Q: The target is RNA polymerase subunit sigma-70 from Paenibacillus.

Target sequence: MKPNITHEQVLRILSGDQVAFTAFYEENRDMLYYQAYRFLKHREDAEDVVQEAYIRIYLNLHTYNFSCRINTWMKRIVKNLCIDRVRRNKSKPHYSIDEQNSEGSNFILETLSDGEKTPDQQVVDNEESKRVLHLVKTMPDQYKNVFLLRFFSDYSLIEIADNLSMEVNTVKSRIFRGRAYLRRKYRVS

Starting minibinder sequence: DDIDEDDEKFDKAIKLIFVKAKIHRLERRYDRLKKNSDPDDEEAKKKLKVLKMILKILYAKKKELSS

Co-folded model of the target and the binder:
């Protein structure tokens, strides 16, 4: 069970203390990701919601009155952001988790910008990194989801097992097969 | 039980690629917000501050994964 936040910690975060903010961010990020992902079923959308959630949390933290635990208060913010995103996206189909791992963030960003490739494809600063990302996109679906939860979303093995309703050993096996796929397709290793 | 040193190096390299991608997405969001907001907009200043604090966390992760 997470300890409640103190008044002193709140004041440090509001003042922009990077150490206090980092501790707060790291302690709560996975919980907020998990909640957003369960609602949205889109990994990159869930990451975007968590980023927006931290903005809203920072803007409103001065109103937190300690009547509930800080994580309960933060979860309400994430839930509202998820509801708002679904309402704005009514006319757009939800993609499967497999499709979203390669295109979800692009879909939202392309609505706001001229139709370029995904930002994560564009940002890779060397050819070997671009090749690895391409190979992950082509990975067989049966291990791609687990692989992306582990390496893109930074979930632990237990969290992945819970999220996908599978045994931890199955999660381990799928990660192993994902590595083997990449090693086989990539000449350097 | 199957994770060895070579797998740890491989995993670290994969995580680094994704962290770099996350950094660039957030940098683009930061730059877009800064370009599109009035310099006197206090709410935008606070949003930019939060995005910068998250970027600092990601830069630290990039540095750790690069070592």
């Amino acid at each position: 069970m997470k300890p409640n936040i103190t008044h002193e910690q709140v004041l440090r975060i509001l003042s922009g203390d990077q150490v206090a903010f980092t501790a707060f961010y790291e302690e709560n990020r996975d919980m907020l990701y998990y909640q957003a992902y369960r609602f949205l079923k889109h990994r990159e959308d869930a990451e975007d919601v968590v980023q927006e959630a931290y903005i809203r949390i920072y803007l409103n933290l001065h109103t937190y009155n300690f009547s509930c635990r800080i994580n309960t208060w933060m979860k309400r913010i994430v839930k509202n952001l998820c509801i708002d995103r679904v309402r704005r996206n009514k006319s757009k189909p939800h993609y499967s988790i497999d499709e979203q791992n390669s295109e979800g963030s692009n879909f939202i960003l392309e609505t706001l910008s001229d139709g370029e490739k995904t930002p994560d494809q564009q940002v890779v600063d060397n050819e070997e990194s671009k090749r690895v990302l391409h190979l992950v996109k082509t990975m067989p679906d049966q291990y791609k989801n687990v692989f992306l939860l582990r390496f893109f979303s930074d979930y632990s093995l237990i969290e992945i097992a819970d999220n996908l309703s599978m045994e931890v050993n199955t999660v381990k096996s799928r990660i192993f097969r994902g590595r083997a796929y990449l090693r086989r397709k990539y000449r350097v290793s | 039980d199957d994770i060895d040193e070579d797998d740890e190096k491989f995993d670290k390299a994969i995580k680094l690629i994704f962290v770099k991608a996350k950094i660039h997405r957030l940098e683009r969001r930061y730059d877009r917000l800064k370009k599109n907001s009035d310099p006197d907009d206090e709410e935008a200043k606070k949003k930019l501050k939060v995005l910068k604090m998250i970027l600092k966390i990601l830069y630290a992760k990039k540095k750790e994964l690069s070592s």

A: Every structure and outcome here is computed, with each effect judged from a prediction of the interface and nothing measured in a lab.

Q: Does Phe10Ala, in the binder's first helix, damage the predicted interface?

A: No, binding likely holds. Phe10 rests against the target's Arg179, Leu182 and Arg183, while alanine makes no lasting contact. The binder's Asp11 and Ile14 pick up contacts with Arg179 and Leu182, which may compensate for the missing ring. The starting design remains the parent sequence.

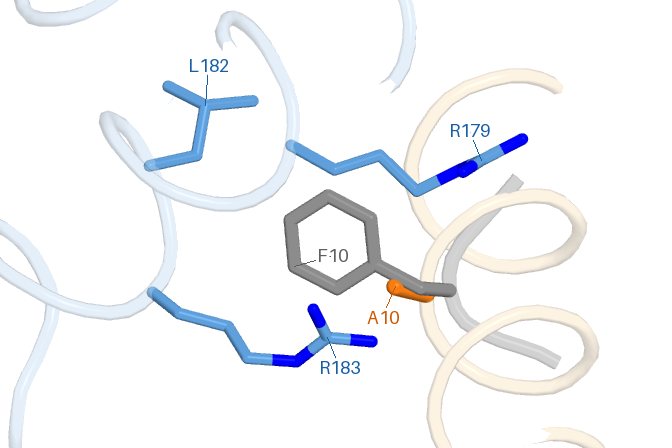
Phe10Ala beside the target's Arg179, Leu182 and Arg183, with the old side chain gray, the new one orange and target residues blue. In every panel, a dashed line is a polar contact in that particular model; some don't hold up in repeat predictions, and the text doesn't count them.

Q: Does the Ala21Arg variant, also in the first helix, lose or gain predicted affinity?

A: It gains affinity in the model. Ala21 has no regular partner, whereas arginine reaches the target's Glu44 to form a salt bridge and lies against Leu133. A long side chain with a charged tip seems to suit a site offering both nonpolar surface and an acid. This variant becomes the parent sequence.

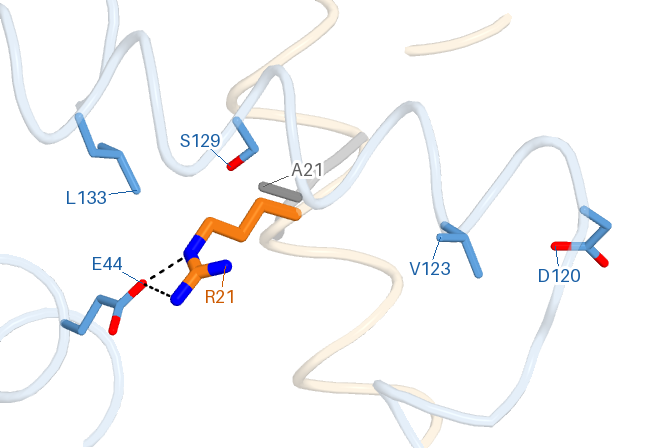
Ala21Arg with the target's Glu44, Ser129 and Leu133.

Q: Tell me whether Ile54Asn, in the second helix, leaves predicted binding better or worse.

A: Worse, by the prediction. Ile54 sits against the target's aromatic Phe21 and Tyr25, while asparagine only grazes Glu26. The binder changes its seating, and its Arg25 and Arg29 lose salt bridges to the target's Asp48 and Glu52. A polar amide is probably a poor match for those rings. Ile54 stays.

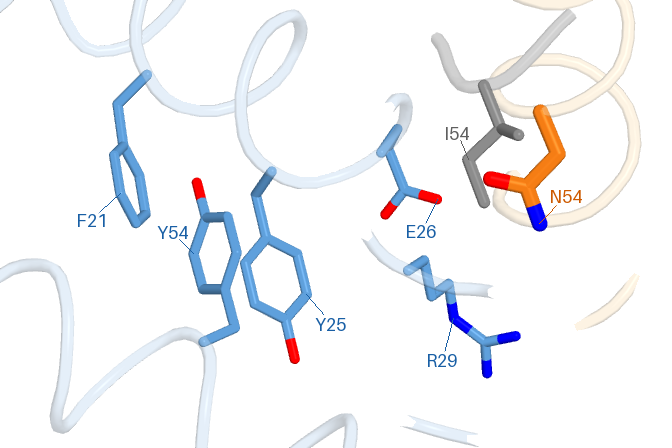
Ile54Asn with the target's Phe21, Tyr25 and Glu26.

Q: Is Ile57Lys, a turn further along, expected to make this a better binder?

A: No, a worse one in the model. Ile57 covers the target's Phe21, Thr22 and Tyr25. Lysine instead pairs with the target's Glu27 as the binder moves, and the same two arginine salt bridges disappear. The new charge pair apparently cannot replace the hydrophobic contact, so Ile57 is retained.

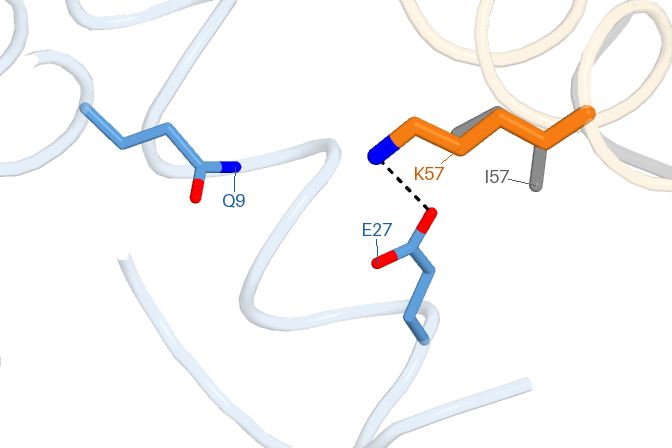
Ile57Lys with the target's Gln9 and Glu27, the old binder laid onto the new pose.

Q: Would Lys49Phe, in the same helix, be worth keeping for binding purposes?

A: Yes, predicted binding improves. Lys49 hydrogen-bonds to the backbone of the target's Ser15, while phenylalanine lies against Gly16 and Tyr58. Glycine leaves room for a flat ring, and tyrosine offers an aromatic partner, which may outweigh several contacts lost by the binder's Met53. The parent sequence now carries Arg21 and Phe49.

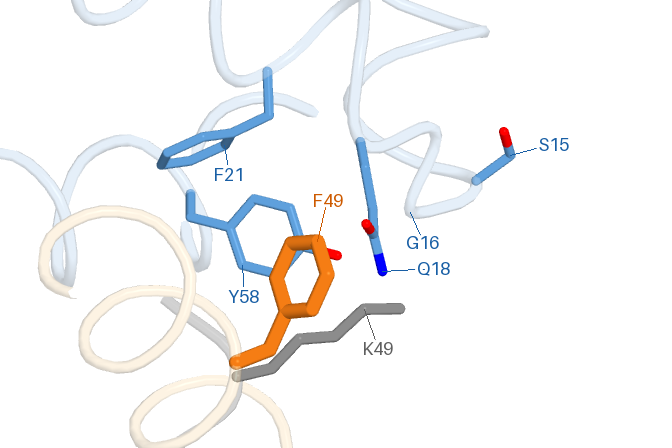
Lys49Phe with the target's Ser15, Gly16 and Tyr58.

Q: Comment on whether Arg21His favours or disfavours binding in the model.

A: It disfavours predicted binding. Histidine still touches the target's Leu133, but the salt bridge to Glu44 becomes a hydrogen bond. Histidine is shorter and mostly uncharged, so it probably serves that acid less well. Arg21 stays.

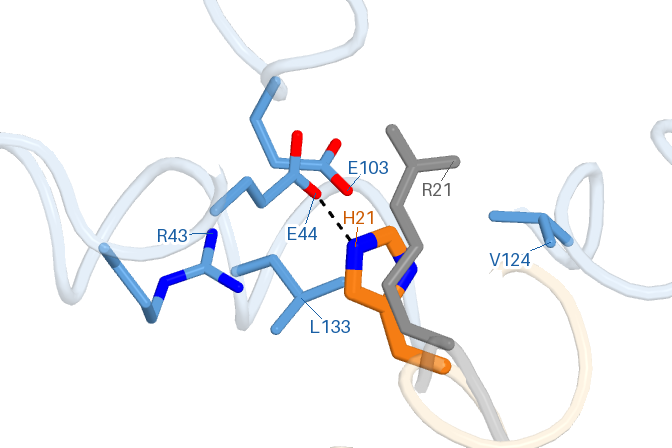
Arg21His with the target's Glu44 and Leu133.

Q: Is Lys47Glu, in the second helix, likely to damage the interface?

A: Yes, predicted binding suffers greatly. Both side chains touch the target's Ile55, so the direct contact does not explain the drop. The target helix bearing Ile55 also carries Asp48 and Glu52, and reversing the charge may bring repulsion from those acids. The parent sequence keeps Lys47.

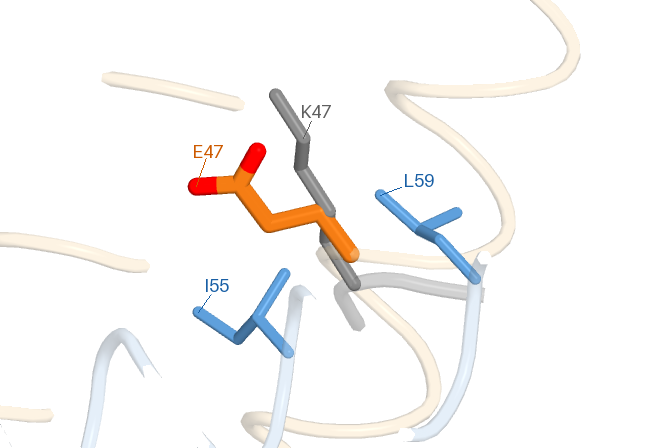
Lys47Glu with the target's Ile55 and Leu59.

Q: Does the first-helix variant Asp11Glu lose or gain affinity relative to the parent sequence?

A: Neither gain nor loss is predicted. Both acids touch the target's Phe151 and form a salt bridge with Arg179, and the longer glutamate also leans on that arginine. The site seems to accept either length, and Asp11 stays.

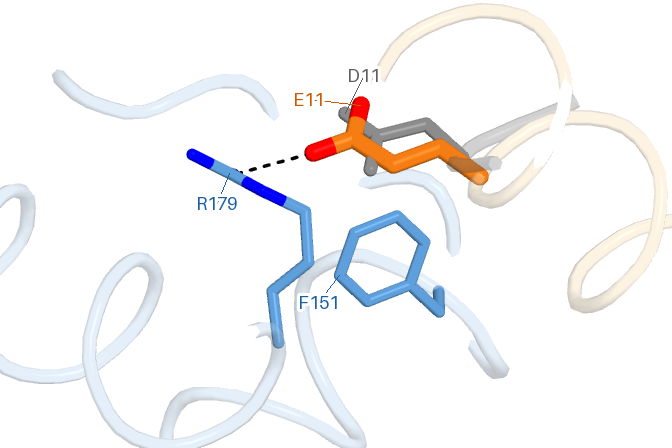
Asp11Glu with the target's Phe151 and Arg179.

Q: Does Phe49Ala leave the binder holding the target better or worse in the model?

A: Worse, as modelled. Alanine gives up the ring's contacts with the target's Gly16 and Tyr58. The binder's Met53 regains its contact with Gly16 and a backbone hydrogen bond to the target's Gln18, but that seems too little. This suggests the ring itself contributes, and Phe49 is retained.

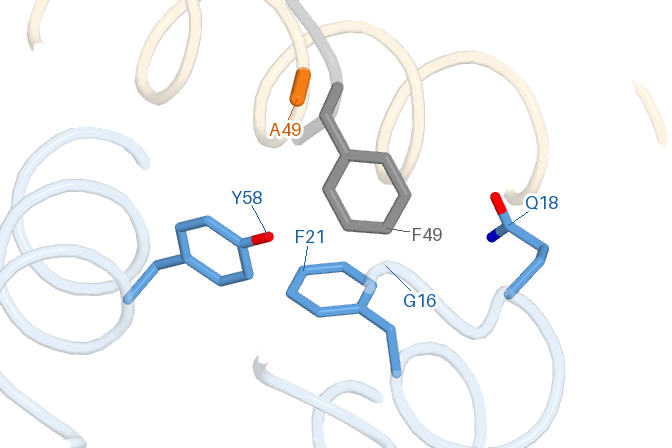
Phe49Ala with the target's Gly16, Gln18 and Tyr58.

Q: Does Phe18Ala, in the first helix, make for a better predicted binder?

A: No, it is predicted to be a worse one. Phe18 nestles among the target's Leu133, Val136, Leu148, Phe151 and Phe152. Alanine reaches only Phe152, and the binder settles differently. That hydrophobic cluster probably needs a large side chain to fill it, so Phe18 stays.

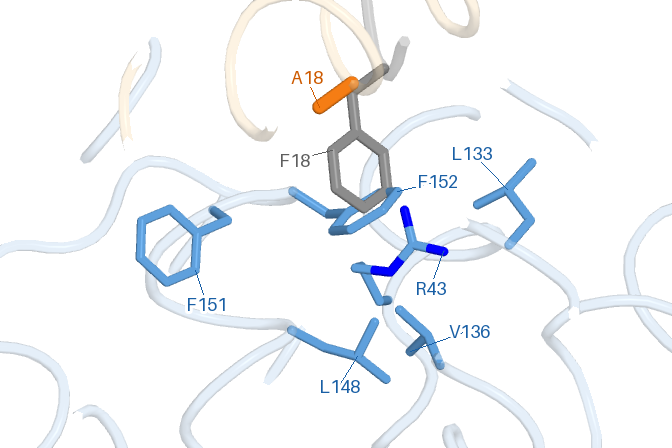
Phe18Ala with the target's Leu133, Val136, Leu148, Phe151 and Phe152.

Q: If Lys15Ala were adopted in that helix, would it be worth keeping?

A: Yes, computed binding improves. Lys15 touches the target's Phe151 and forms a salt bridge with Asp154, but it also sits near the positive Arg150. Alanine merely brushes Phe151. Relief from repulsion may be worth more than the lost salt bridge. Ala15 joins Arg21 and Phe49 in the parent sequence.

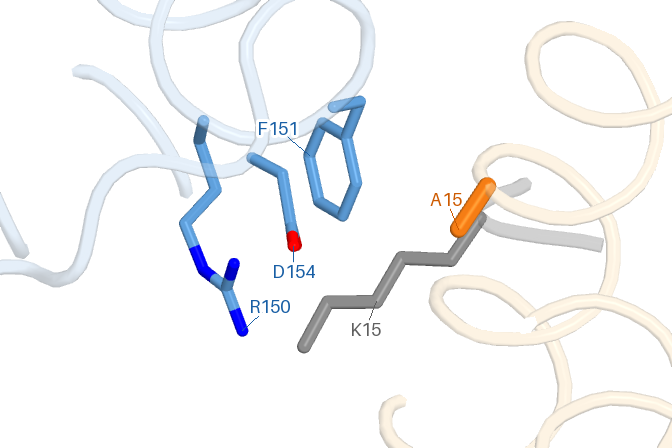
Lys15Ala with the target's Arg150, Phe151 and Asp154.

Q: Does Lys20Asn, further along the first helix, favour or disfavour predicted binding?

A: It does neither in the model. The salt bridge from Lys20 to the target's Asp125 goes, and asparagine makes only glancing contact with Val124. That charge pair apparently contributes little, perhaps because water competes for both partners. Lys20 stays.

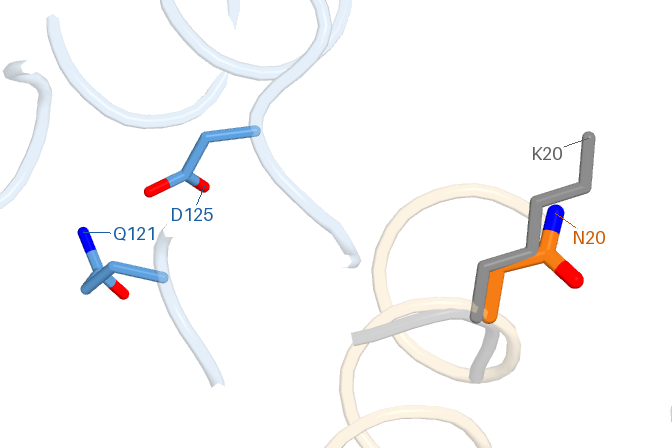
Lys20Asn with the target's Gln121 and Asp125.

Q: Can you tell me whether the neighbouring mutation Val19Thr harms the predicted interface?

A: No, binding is expected to hold. Neither valine nor the similarly shaped, more polar threonine keeps contact with the target. A few contacts appear elsewhere, including a salt bridge from the binder's Lys22 to the target's Asp154, without a predicted benefit. The parent sequence is unchanged.

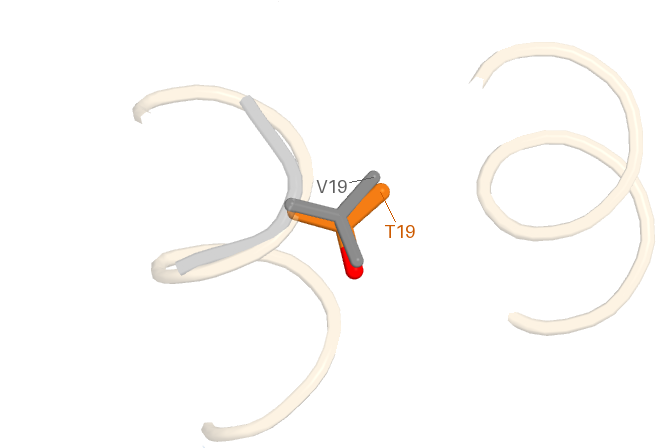
Val19Thr, with no target residue close enough to be drawn.

Q: Is affinity expected to rise or fall with His24Ala, in the first helix?

A: Neither, according to the prediction. Histidine only skims the target's Glu116, and alanine only skims Val124. With so little contact either way, this position seems peripheral. His24 stays.

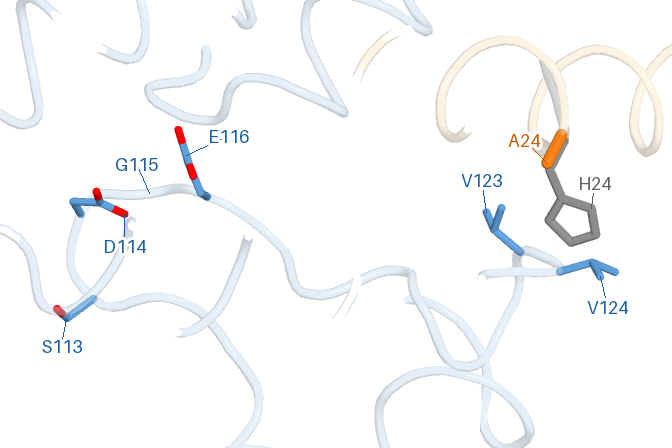
His24Ala with the target's Glu116, Val123 and Val124.

Q: Tell me whether Arg21Met binds better or worse than the parent sequence in the model.

A: Predicted binding is far worse. In the current parent sequence, Arg21 lies along the target's Glu44 and Leu112, forms a salt bridge with Glu44 and hydrogen-bonds to the backbone of Ile108. Methionine trades all of this for nonpolar contact with the target's Leu133 and Phe152. Length without a charged tip appears insufficient, so Arg21 is kept.

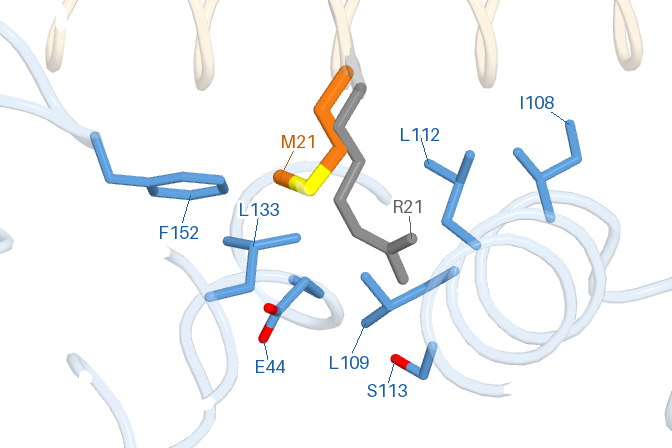
Arg21Met with the target's Glu44, Ile108, Leu112, Leu133 and Phe152.

Q: Does the model make Leu51Phe, in the second helix, a better binder?

A: No, a worse one is predicted. Leucine and phenylalanine both touch only the target's Ile55. Nearby, the binder's Lys46 and Val50 lose contact with the target's Tyr58 and Phe21, respectively, though other contacts form. The bulkier ring may disturb its neighbours' fit, but the contacts leave the cause uncertain. Leu51 stays.

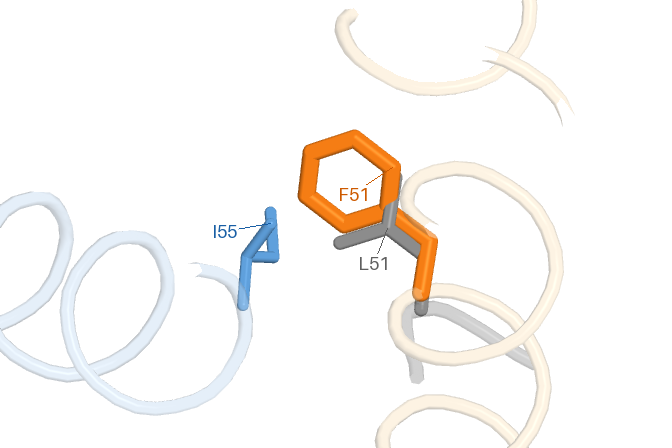
Leu51Phe with the target's Ile55.

Q: Would Phe49Pro be worth adopting for binding purposes?

A: No, predicted binding declines sharply. Like alanine, proline loses the contacts with the target's Gly16 and Tyr58. It also lacks the backbone amide hydrogen a helix relies on, so it may distort the second helix. Consistent with that, the binder's Glu43 and Lys46 let go of the target's Leu59 and Tyr58. Phe49 stays.

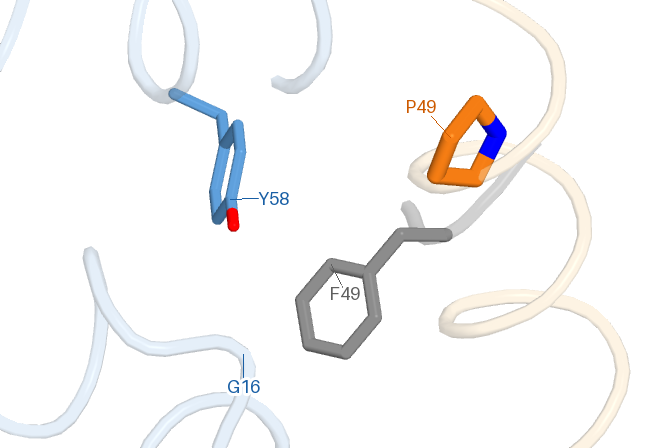
Phe49Pro with the target's Gly16 and Tyr58.

Q: Comment on whether Arg21Gln favours or disfavours modelled binding.

A: It strongly disfavours predicted binding. Glutamine hydrogen-bonds to the target's Glu44 but loses the salt bridge, the Leu112 contact and the bond to the Ile108 backbone. Together with histidine and methionine, this suggests that neither polarity nor length alone replaces arginine's combination of reach and charge. Arg21 remains.

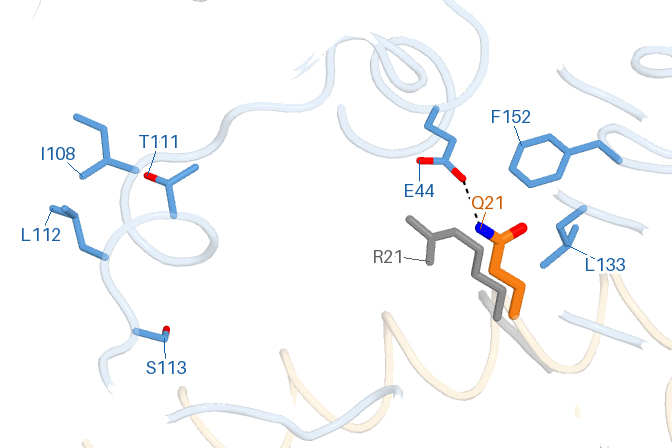
Arg21Gln with the target's Glu44, Ile108 and Leu112.

Q: Which design comes out best overall?

A: The one carrying Lys15Ala, Ala21Arg and Lys49Phe. It is predicted to bind far better than the starting design, and its interface is modelled with confidence.

Final sequence: DDIDEDDEKFDKAIALIFVKRKIHRLERRYDRLKKNSDPDDEEAKKKLFVLKMILKILYAKKKELSS

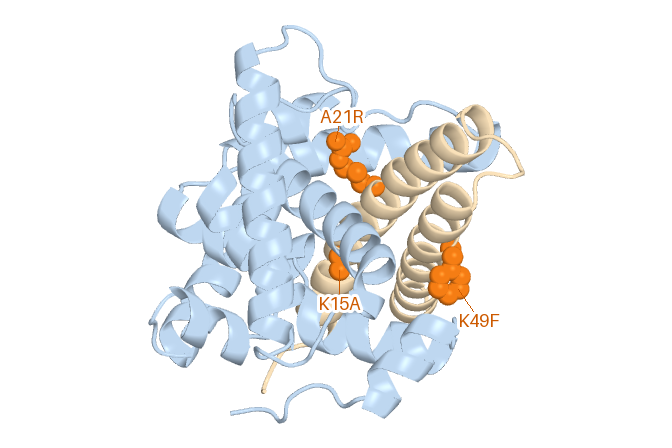
The final complex, with the target pale blue, the binder pale orange and the side chains that differ from the start as orange spheres.

Q: What does this target want from a binder?

A: The predictions favour hydrophobic contact from both helices, supported by well-placed charges. On the first helix, they favour a large nonpolar side chain, Phe18, among the target's Leu133, Leu148, Phe151 and Phe152. They also favour arginine at binder position 21, facing the target's Glu44, and a small neutral residue over lysine at position 15, near the target's Arg150.

On the second helix, they favour an aromatic ring at position 49, against the target's Gly16 and Tyr58, and nonpolar side chains at 54 and 57, around the target's Tyr25. Leucine is preferred to phenylalanine at 51, and lysine to glutamate at 47. The binder's Asp7, Ile14, Ile17, Arg25, Arg29 and Val50 also line the interface, but their importance is untested. Positions 10, 11, 19, 20 and 24 each tolerate the one substitution tried.

The predictions argue against shrinking the binder's Phe18 or Phe49 and against the polar replacements tried at 54 and 57. The largest predicted losses come from an acid at 47, proline at 49, and methionine or glutamine in place of Arg21.